A helical isoleucine with a tiny glycine beside it marks the site studied here, on a START-like domain-containing protein from Prevotella. Such a pairing can offer an oily surface with room for a large side chain to approach. All structures here are computed, and every verdict rests on a prediction about the interface, not on measured affinity.

Target: MSRKIELEYELKTHSGSAVWTLISTPIGMMKWLADEVTLEGETATFVWGDPLREHDTHTATVIEMVKNSHIRLHWDSSDSDAYWEIRMFHSEIAGNYHLAVTDFTEDDEPEDLVRIWDQNIDRLHRITGV

Starting binder, an 84-residue minibinder: SLSPLEEAELEEKLRFAVFVMFQAFANDDEEDAIDDNRKYLEMFTLDELRRIKEILKALRVSPEEAPWKAKILELVEERIEIRQ

In silico complex, binder last:
């Protein structure tokens, strides 16, 4: 039914605070994950597209948010145990940070979800330089 | 020289950098925030650092943020000195 996708991406930055800001704040997430983001209590809202045109709005519950570690969400529209997670960690030797992404797809088409994440990461590098 | 679009994109990048550095102080102990911001500033060119300095100097901040702004300016000036 749901297929788990686990991806890992290398970042150039050695700053934990920069990485945490990018994965845990609305302003940071809007640089690379969605066009609009709000975090209110335990509710996150993500918007893709132009609100005056065709757009997608999704709400999620924040399941875990551990400073300098990870954020995990459960989409409110999902009735499964599927979740969305971004985890940060740094190389003990090189000192730069990595992002570990866990996501789920309903179909046997994991390539589309991987492509979406690759595009998110490309945008992250381009917009912020991390 | 940069086009108007490229200039706007650079300005957005550098204002976000300022936001990151304030977030470090808002969320962490002073020592950890200083260390992370020092590392973060390594990714910027001399021109970008000088622009960040000008953004910071013009930035109006709350009384709580004033000591953070002062320390961030010190770190930016430190990195500028290294790159000169």
């Amino acid at each position: 039914m749901s297929r788990k996708i686990e991806l890992e991406y290398e970042l150039k930055t050695h700053s934990g605070s920069a990485v945490w800001t990018l994965i845990s704040t609305p302003i940071g997430m809007m640089k690379w994950l969605a066009d609009e983001v709000t975090l209110e209590g335990e509710t996150a809202t993500f918007v893709w597209g132009d609100p005056l045109r065709e757009h997608d709005t999704h709400t999620a519950t924040v399941i875990e948010m551990v400073k300098n570690s990870h954020i995990r969400l459960h989409w409110d529209s999902s009735d499964s145990d599927a979740y969305w997670e971004i985890r940060m960690f740094h190389s003990e030797i090189a000192g730069n940070y990595h992002l570990a992404v866990t996501d789920f797809t309903e179909d046997d088409e994991p390539e589309d979800l991987v492509r979406i994440w690759d595009q998110n990461i490309d945008r992250l590098h381009r917009i912020t330089g991390v | 020289s940069l086009s108007p679009l490229e200039e706007a994109e650079l300005e957005e990048k550098l204002r976000f950098a300022v936001f990151v550095m304030f977030q470090a102080f808002a969320n962490d102990d002073e020592e950890d925030a200083i260390d992370d911001n020092r590392k973060y500033l390594e990714m910027f060119t001399l021109d970008e650092l000088r622009r960040i300095k000008e953004i910071l100097k013009a930035l109006r901040v709350s009384p709580e943020e004033a000591p953070w702004k002062a320390k961030i300016l010190e770190l930016v000036e430190e990195r500028i000195e290294i790159r000169q």

On the binder's first helix, Phe16, Phe19 and Val20 cover a target patch that includes Ala18, Thr21, Leu22 and Ile27, while Glu12 pairs with target Lys31. The binder's second helix runs past target His14, Ser15 and Ser17. Each step mutates the binder and is compared with the baseline, the best design so far, which changes only where stated.

Problem: What do Lys13→Leu in helix 1 and Tyr40→Lys in helix 2 do?

Solution: The predicted effect is strongly negative. Lys13 only grazes target Ile127 and Thr128, whereas Tyr40 rests on target Ser15 and Ala18. The variant has no reliable placement, perhaps because a flexible, charged chain replaces the ring poorly.

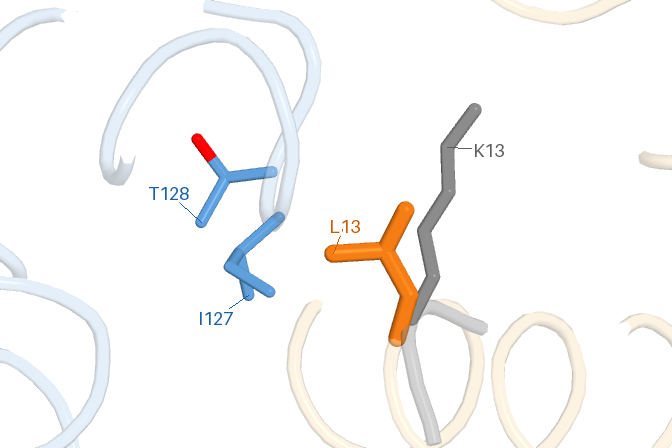
Lys13→Leu, overlaid on the baseline pose near target Ile127 and Thr128, with the old side chain gray, the new one orange and target residues blue. The close-ups each come from a single predicted structure, whose polar contacts are dashed; the description keeps to bonds found in a majority of the models.

Problem: How do Gln23→Gly in helix 1 and Asp36→Ile in helix 2 fare?

Solution: They score far below the baseline, with an uncertain binding position. Asp36 hydrogen-bonds to target Ser15 and Ser17, and isoleucine's side chain can form no such bonds. Gln23 makes little contact, but glycine may loosen its helix.

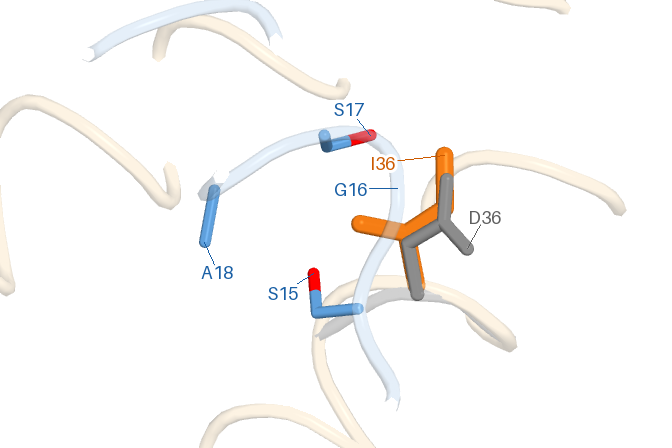
Asp36→Ile, overlaid on the baseline pose at target Ser15 to Ala18.

Problem: What follows from Ala24→Met in helix 1 and Asp28→Glu in the next loop?

Solution: Binding is predicted to be much weaker. Met24 gains packing on target Ser17 and Ala18. Glu28 keeps a hydrogen bond to target Ser17 but loses the salt bridge with Lys67, and binder Asp36 loses two hydrogen bonds. The added bulk may disturb this polar corner.

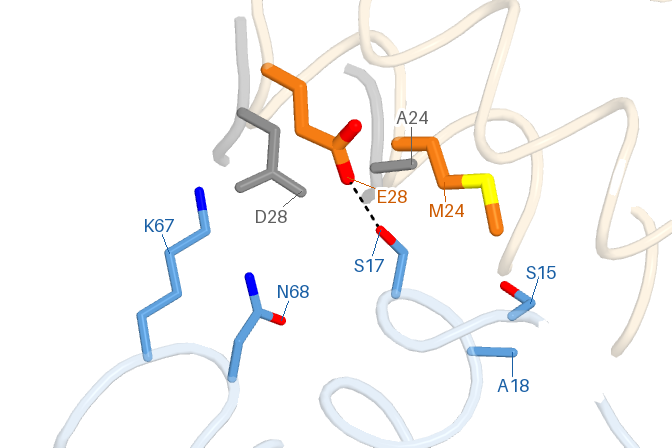
Ala24→Met and Asp28→Glu with target Ser17, Ala18 and Lys67.

Problem: What comes of Phe16→Leu with Tyr40→Arg?

Solution: The calculation heavily disfavors them and finds no dependable pose. Phe16 spans target Leu22, Ile27, Gly28, Lys31 and Thr128, a surface leucine may be too small to cover. Tyr40 loses its ring too, so the cause is unresolved.

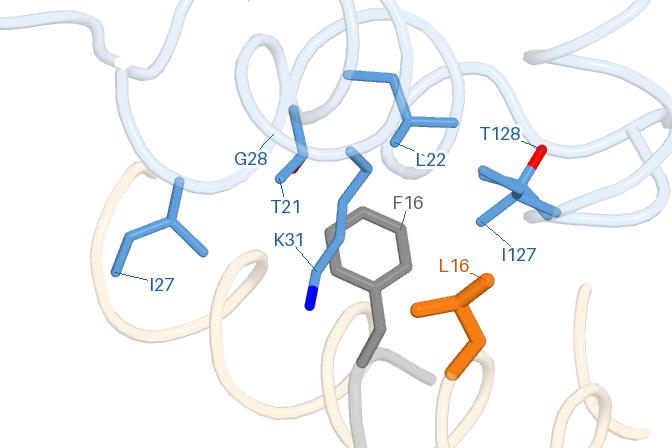
Phe16→Leu near target Leu22, Ile27, Gly28 and Lys31.

Problem: How does the binder respond to Gln23→Leu and Asp36→Thr?

Solution: It scores well below the baseline, and its docking is uncertain. Gln23 only brushes target Thr21 and Thr25. Threonine can hydrogen-bond, but probably cannot reproduce the bonds of Asp36 around target Ser17.

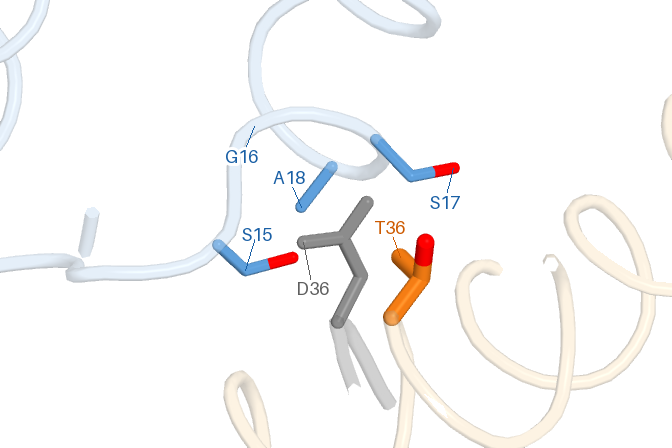
Asp36→Thr beside target Ser15, Gly16 and Ser17.

Problem: What about Asp28→Gln with Asp36→Arg?

Solution: The predicted effect is sharply negative, with no trustworthy pose. Neutral glutamine cannot form a salt bridge with target Lys67, and arginine brings a long hydrogen-bond donor where Asp36 accepts a bond from the target's backbone.

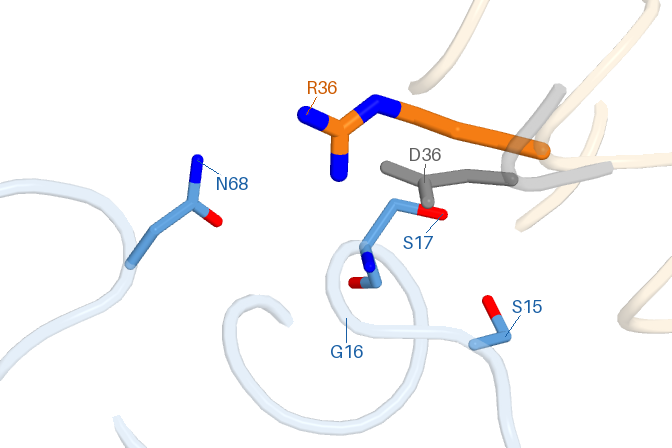
Asp36→Arg near target Ser15, Ser17 and Asn68.

Problem: What do Val20→Pro and Met43→Pro do in helices 1 and 2?

Solution: The binder is predicted to bind far more weakly and has no settled position. Val20 rests on target Ala18 and Thr21, and Met43 on target Gly129. Proline lacks the amide hydrogen that helices use, so both may distort.

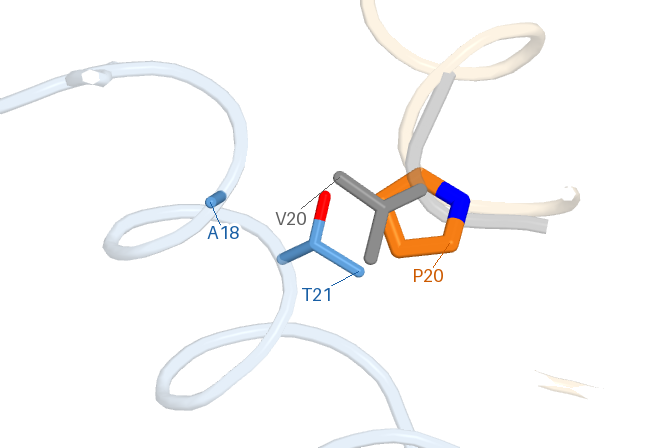
Val20→Pro, overlaid on the baseline pose by target Ala18 and Thr21.

Problem: Where do Val20→Gly and Asp36→His lead?

Solution: The pair is strongly disfavored, and no credible complex emerges. Glycine removes the side chain that covers target Ala18, while histidine puts a bulkier, largely neutral ring against target Ser17. Either could be responsible.

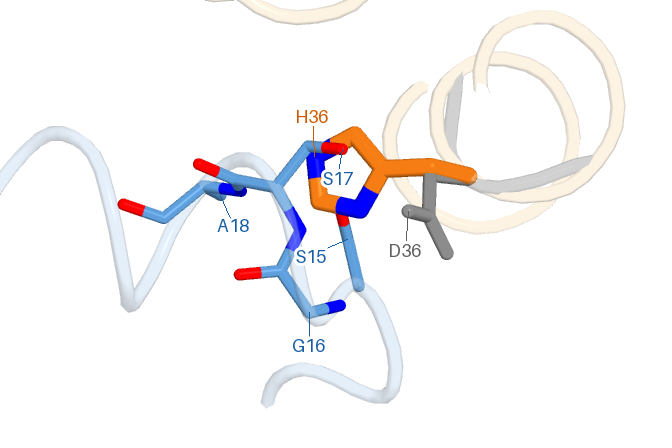
Asp36→His, overlaid on the baseline pose at target Ser15 to Ala18.

Problem: How do Ala24→Ser and Met43→Ile fare?

Solution: They score above the baseline and are both carried forward. Met43 packs only on target Gly129, whereas Ile43 also reaches Thr13 and Val130, suggesting that a branched chain fits better. Ser24, like alanine, just skims target Ser17. Binder Asp36 rearranges its hydrogen bonds, gaining one to target Gly16's backbone. Neither mutation can take sole credit.

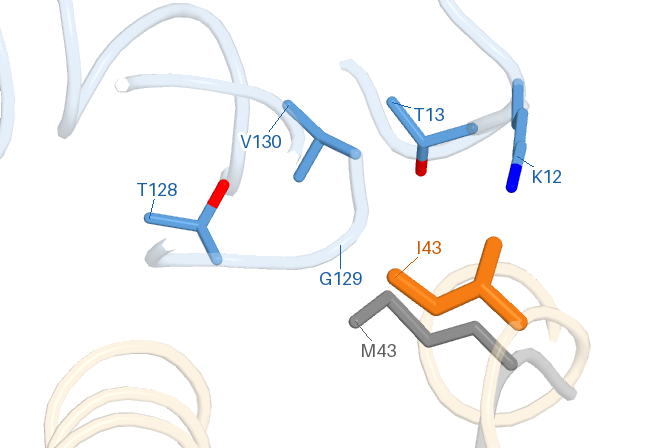
Met43→Ile with target Thr13, Gly129 and Val130.

Problem: What is the effect of Glu9→Tyr and Lys13→Leu, both in helix 1?

Solution: The prediction is strongly negative and the pose unreliable. In the new baseline, Glu9 forms a salt bridge with target Arg126, and Lys13 lies on target Ile127 and Thr128. Tyrosine cannot supply the charge, though Leu13 may also cost something.

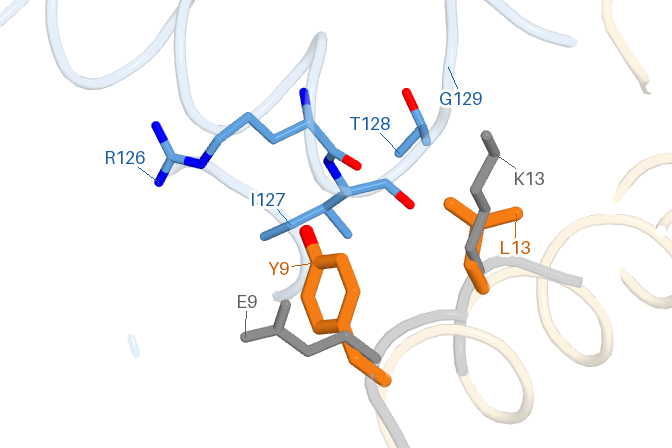
Glu9→Tyr and Lys13→Leu near target Arg126, Ile127 and Thr128.

Problem: What happens with Phe19→Asp and, in the loop after helix 2, Phe44→His?

Solution: The variant falls far below the baseline and cannot be placed with confidence. Phe19 covers target Thr21 and Ile27, an awkward surface for a charge. Phe44 has no lasting target contact but might support the binder's fold.

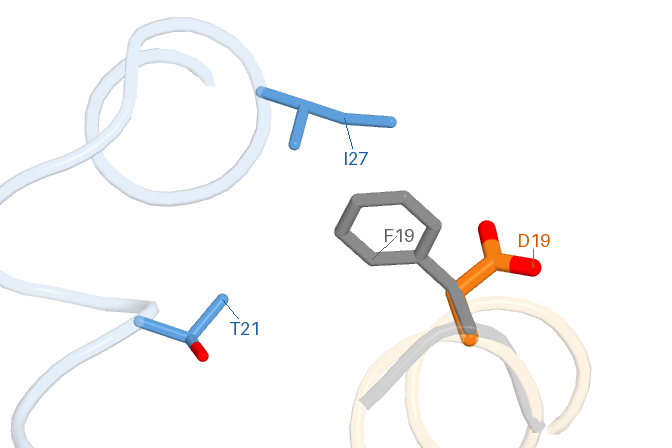
Phe19→Asp beside target Thr21 and Ile27.

Problem: What results from Phe16→Lys with Ser24→Thr?

Solution: Much weaker binding is predicted, with no clear pose. Lysine brings a charge to the oily patch at target Leu22 and Ile27, close to the like-charged Lys31. That seems likelier to matter than a methyl group added at lightly touching position 24.

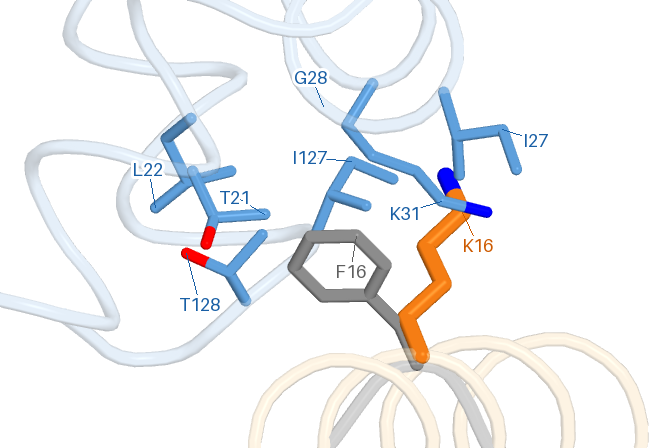
Phe16→Lys, overlaid on the baseline pose near target Leu22, Ile27 and Lys31.

Problem: How do Glu9→Gln and Phe19→Leu compare with the baseline?

Solution: They score far below it. Gln9 loses the salt bridge with target Arg126, and Leu19 keeps target Ile27 but not Thr21. Binder Ile43 also slips off target Gly129. The missing charge and missing ring may both contribute.

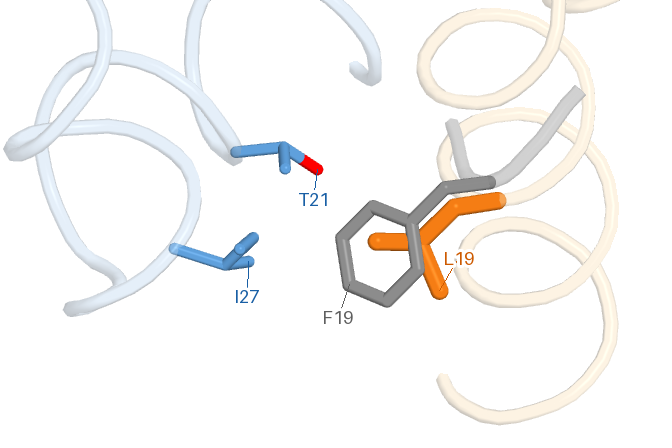
Phe19→Leu beside target Thr21 and Ile27.

Problem: What do Val20→Phe and Asp28→Glu bring?

Solution: The calculation strongly disfavors them, leaving the placement uncertain. A ring may be too large where Val20 meets target Ala18. Glu28 is also suspect, since it lost the bridge to target Lys67 earlier.

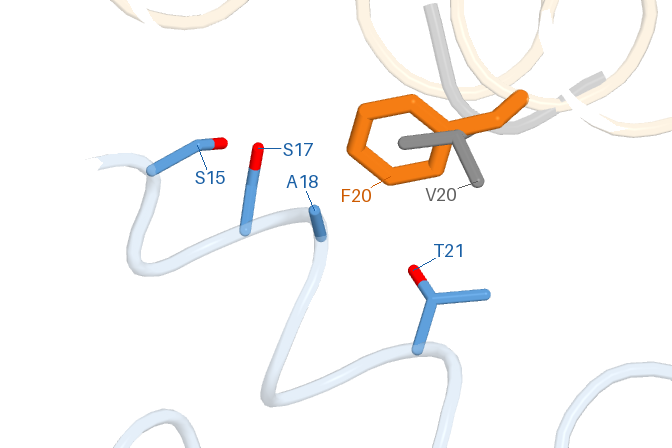
Val20→Phe near target Ser17, Ala18 and Thr21.

Problem: What comes of Arg15→Ser and Phe19→Tyr in helix 1?

Solution: The binder is predicted to bind more tightly, and both mutations join the baseline. Binder position 15 makes no persistent target contact before or after. Tyr19 keeps a ring on target Ile27 but no longer packs on Thr21. These contacts do not explain the gain.

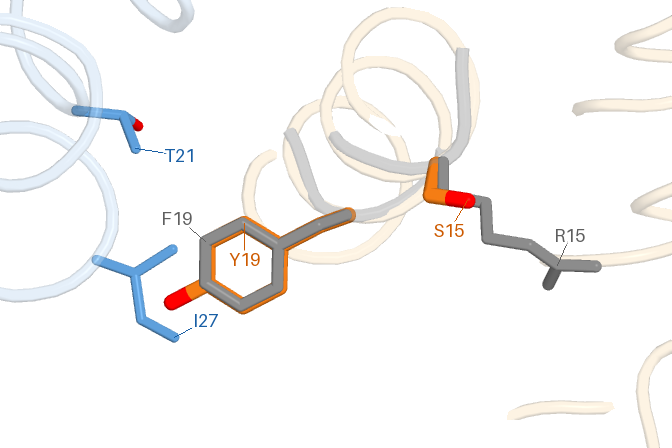
Arg15→Ser and Phe19→Tyr, with target Thr21 and Ile27.

Problem: What about Tyr19→Met with Glu42→Tyr in helix 2?

Solution: The predicted effect is large and negative. Met19 still packs on target Ile27, though perhaps less well than a flat ring. Tyr42 gives up a faint touch on target His14, and binder Ile43 loses its baseline contact with target Lys12.

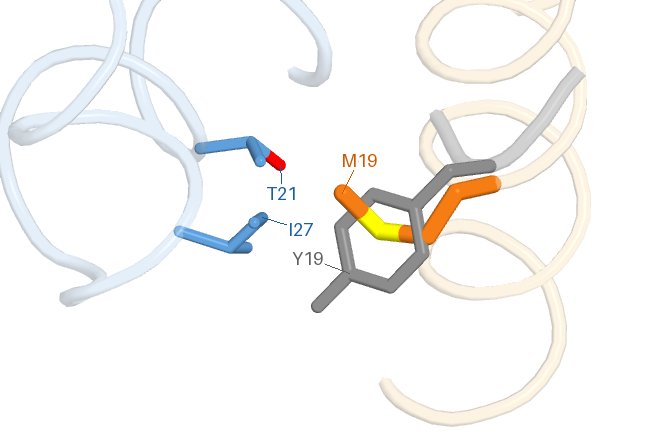
Tyr19→Met beside target Thr21 and Ile27.

Problem: How do Tyr40→Phe and, in helix 3, Asp47→Leu fare?

Solution: They score about level with the baseline and are not kept. Phe40 rests on target Ser15 and Ala18 just as tyrosine does, suggesting that the hydroxyl is dispensable. Neither residue at position 47 holds a target contact.

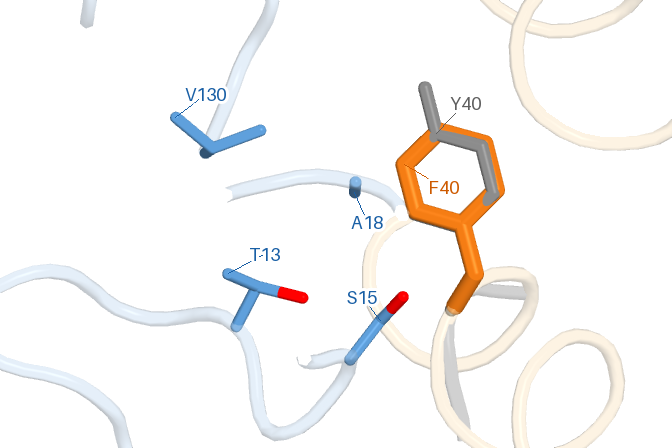
Tyr40→Phe with target Ser15 and Ala18.

Problem: What follows from Tyr19→Glu and Ile43→Asn?

Solution: Binding is predicted to weaken greatly. Glu19 hardly reaches target Ile27, and binder Phe16 loses that contact too. Asn43 hydrogen-bonds to target Thr13 but leaves Lys12, Gly129 and Val130. Contacts gained by binder Val20 and Asp36 apparently cannot offset the lost packing.

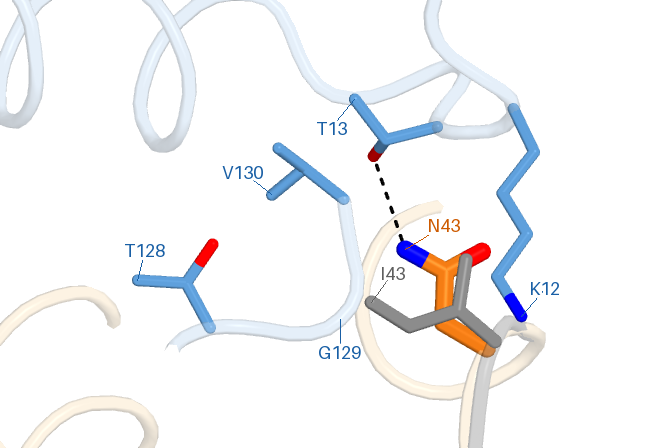
Ile43→Asn with target Lys12, Thr13, Gly129 and Val130.

Problem: What do Phe16→Asp and Tyr19→Leu do?

Solution: They are heavily disfavored, and no convincing pose appears. Both rings over target Ile27 are gone, and burying aspartate in the broad nonpolar footprint of Phe16 is probably costly.

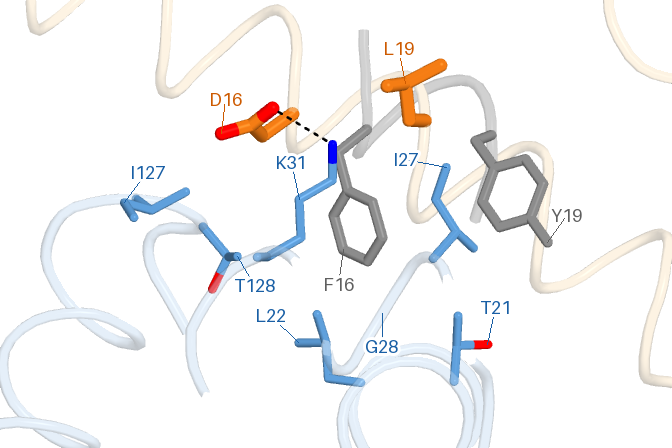
Phe16→Asp and Tyr19→Leu near target Thr21, Leu22 and Ile27.

The best design carries Arg15→Ser, Phe19→Tyr, Ala24→Ser and Met43→Ile. It scores above the starting binder, and its interface is predicted with confidence.

Final binder: SLSPLEEAELEEKLSFAVYVMFQSFANDDEEDAIDDNRKYLEIFTLDELRRIKEILKALRVSPEEAPWKAKILELVEERIEIRQ

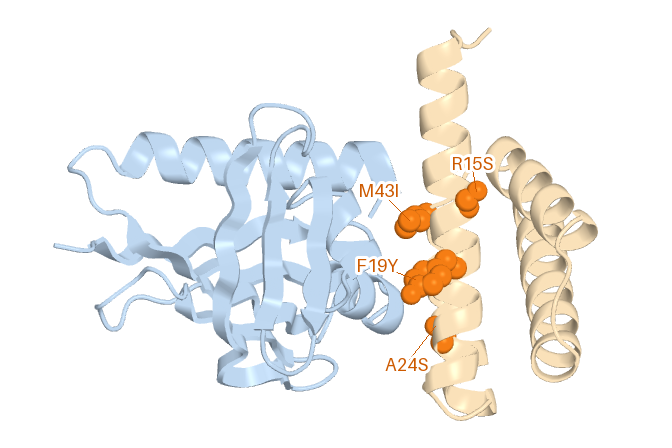
The final complex, with the target pale blue, the binder pale orange and the mutated side chains as orange spheres.

The predictions favor aromatic rings at binder positions 16 and 19, over target Ile27 and its neighbors, and at position 40, on target Ser15 and Ala18. Compact nonpolar side chains suit the other packing sites: binder Val20 on target Ala18, and binder Ile43 against target Lys12, Thr13, Gly129 and Val130.

Around this packing, the favored design keeps Asp36 hydrogen-bonded to target Ser15, Gly16 and Ser17, and a small Ser24 bonded to target Ser17. Binder Glu9, Glu12 and Asp28 pair with target Arg126, Lys31 and Lys67, respectively.

Because mutations come in pairs, individual preferences remain inferences. On that footing, the predictions argue against replacing the rings with charged or aliphatic chains, putting proline or glycine in the contacting helices, adding bulk near target Ser17 and Ala18, and altering the acidic side chains at binder positions 9, 28 and 36.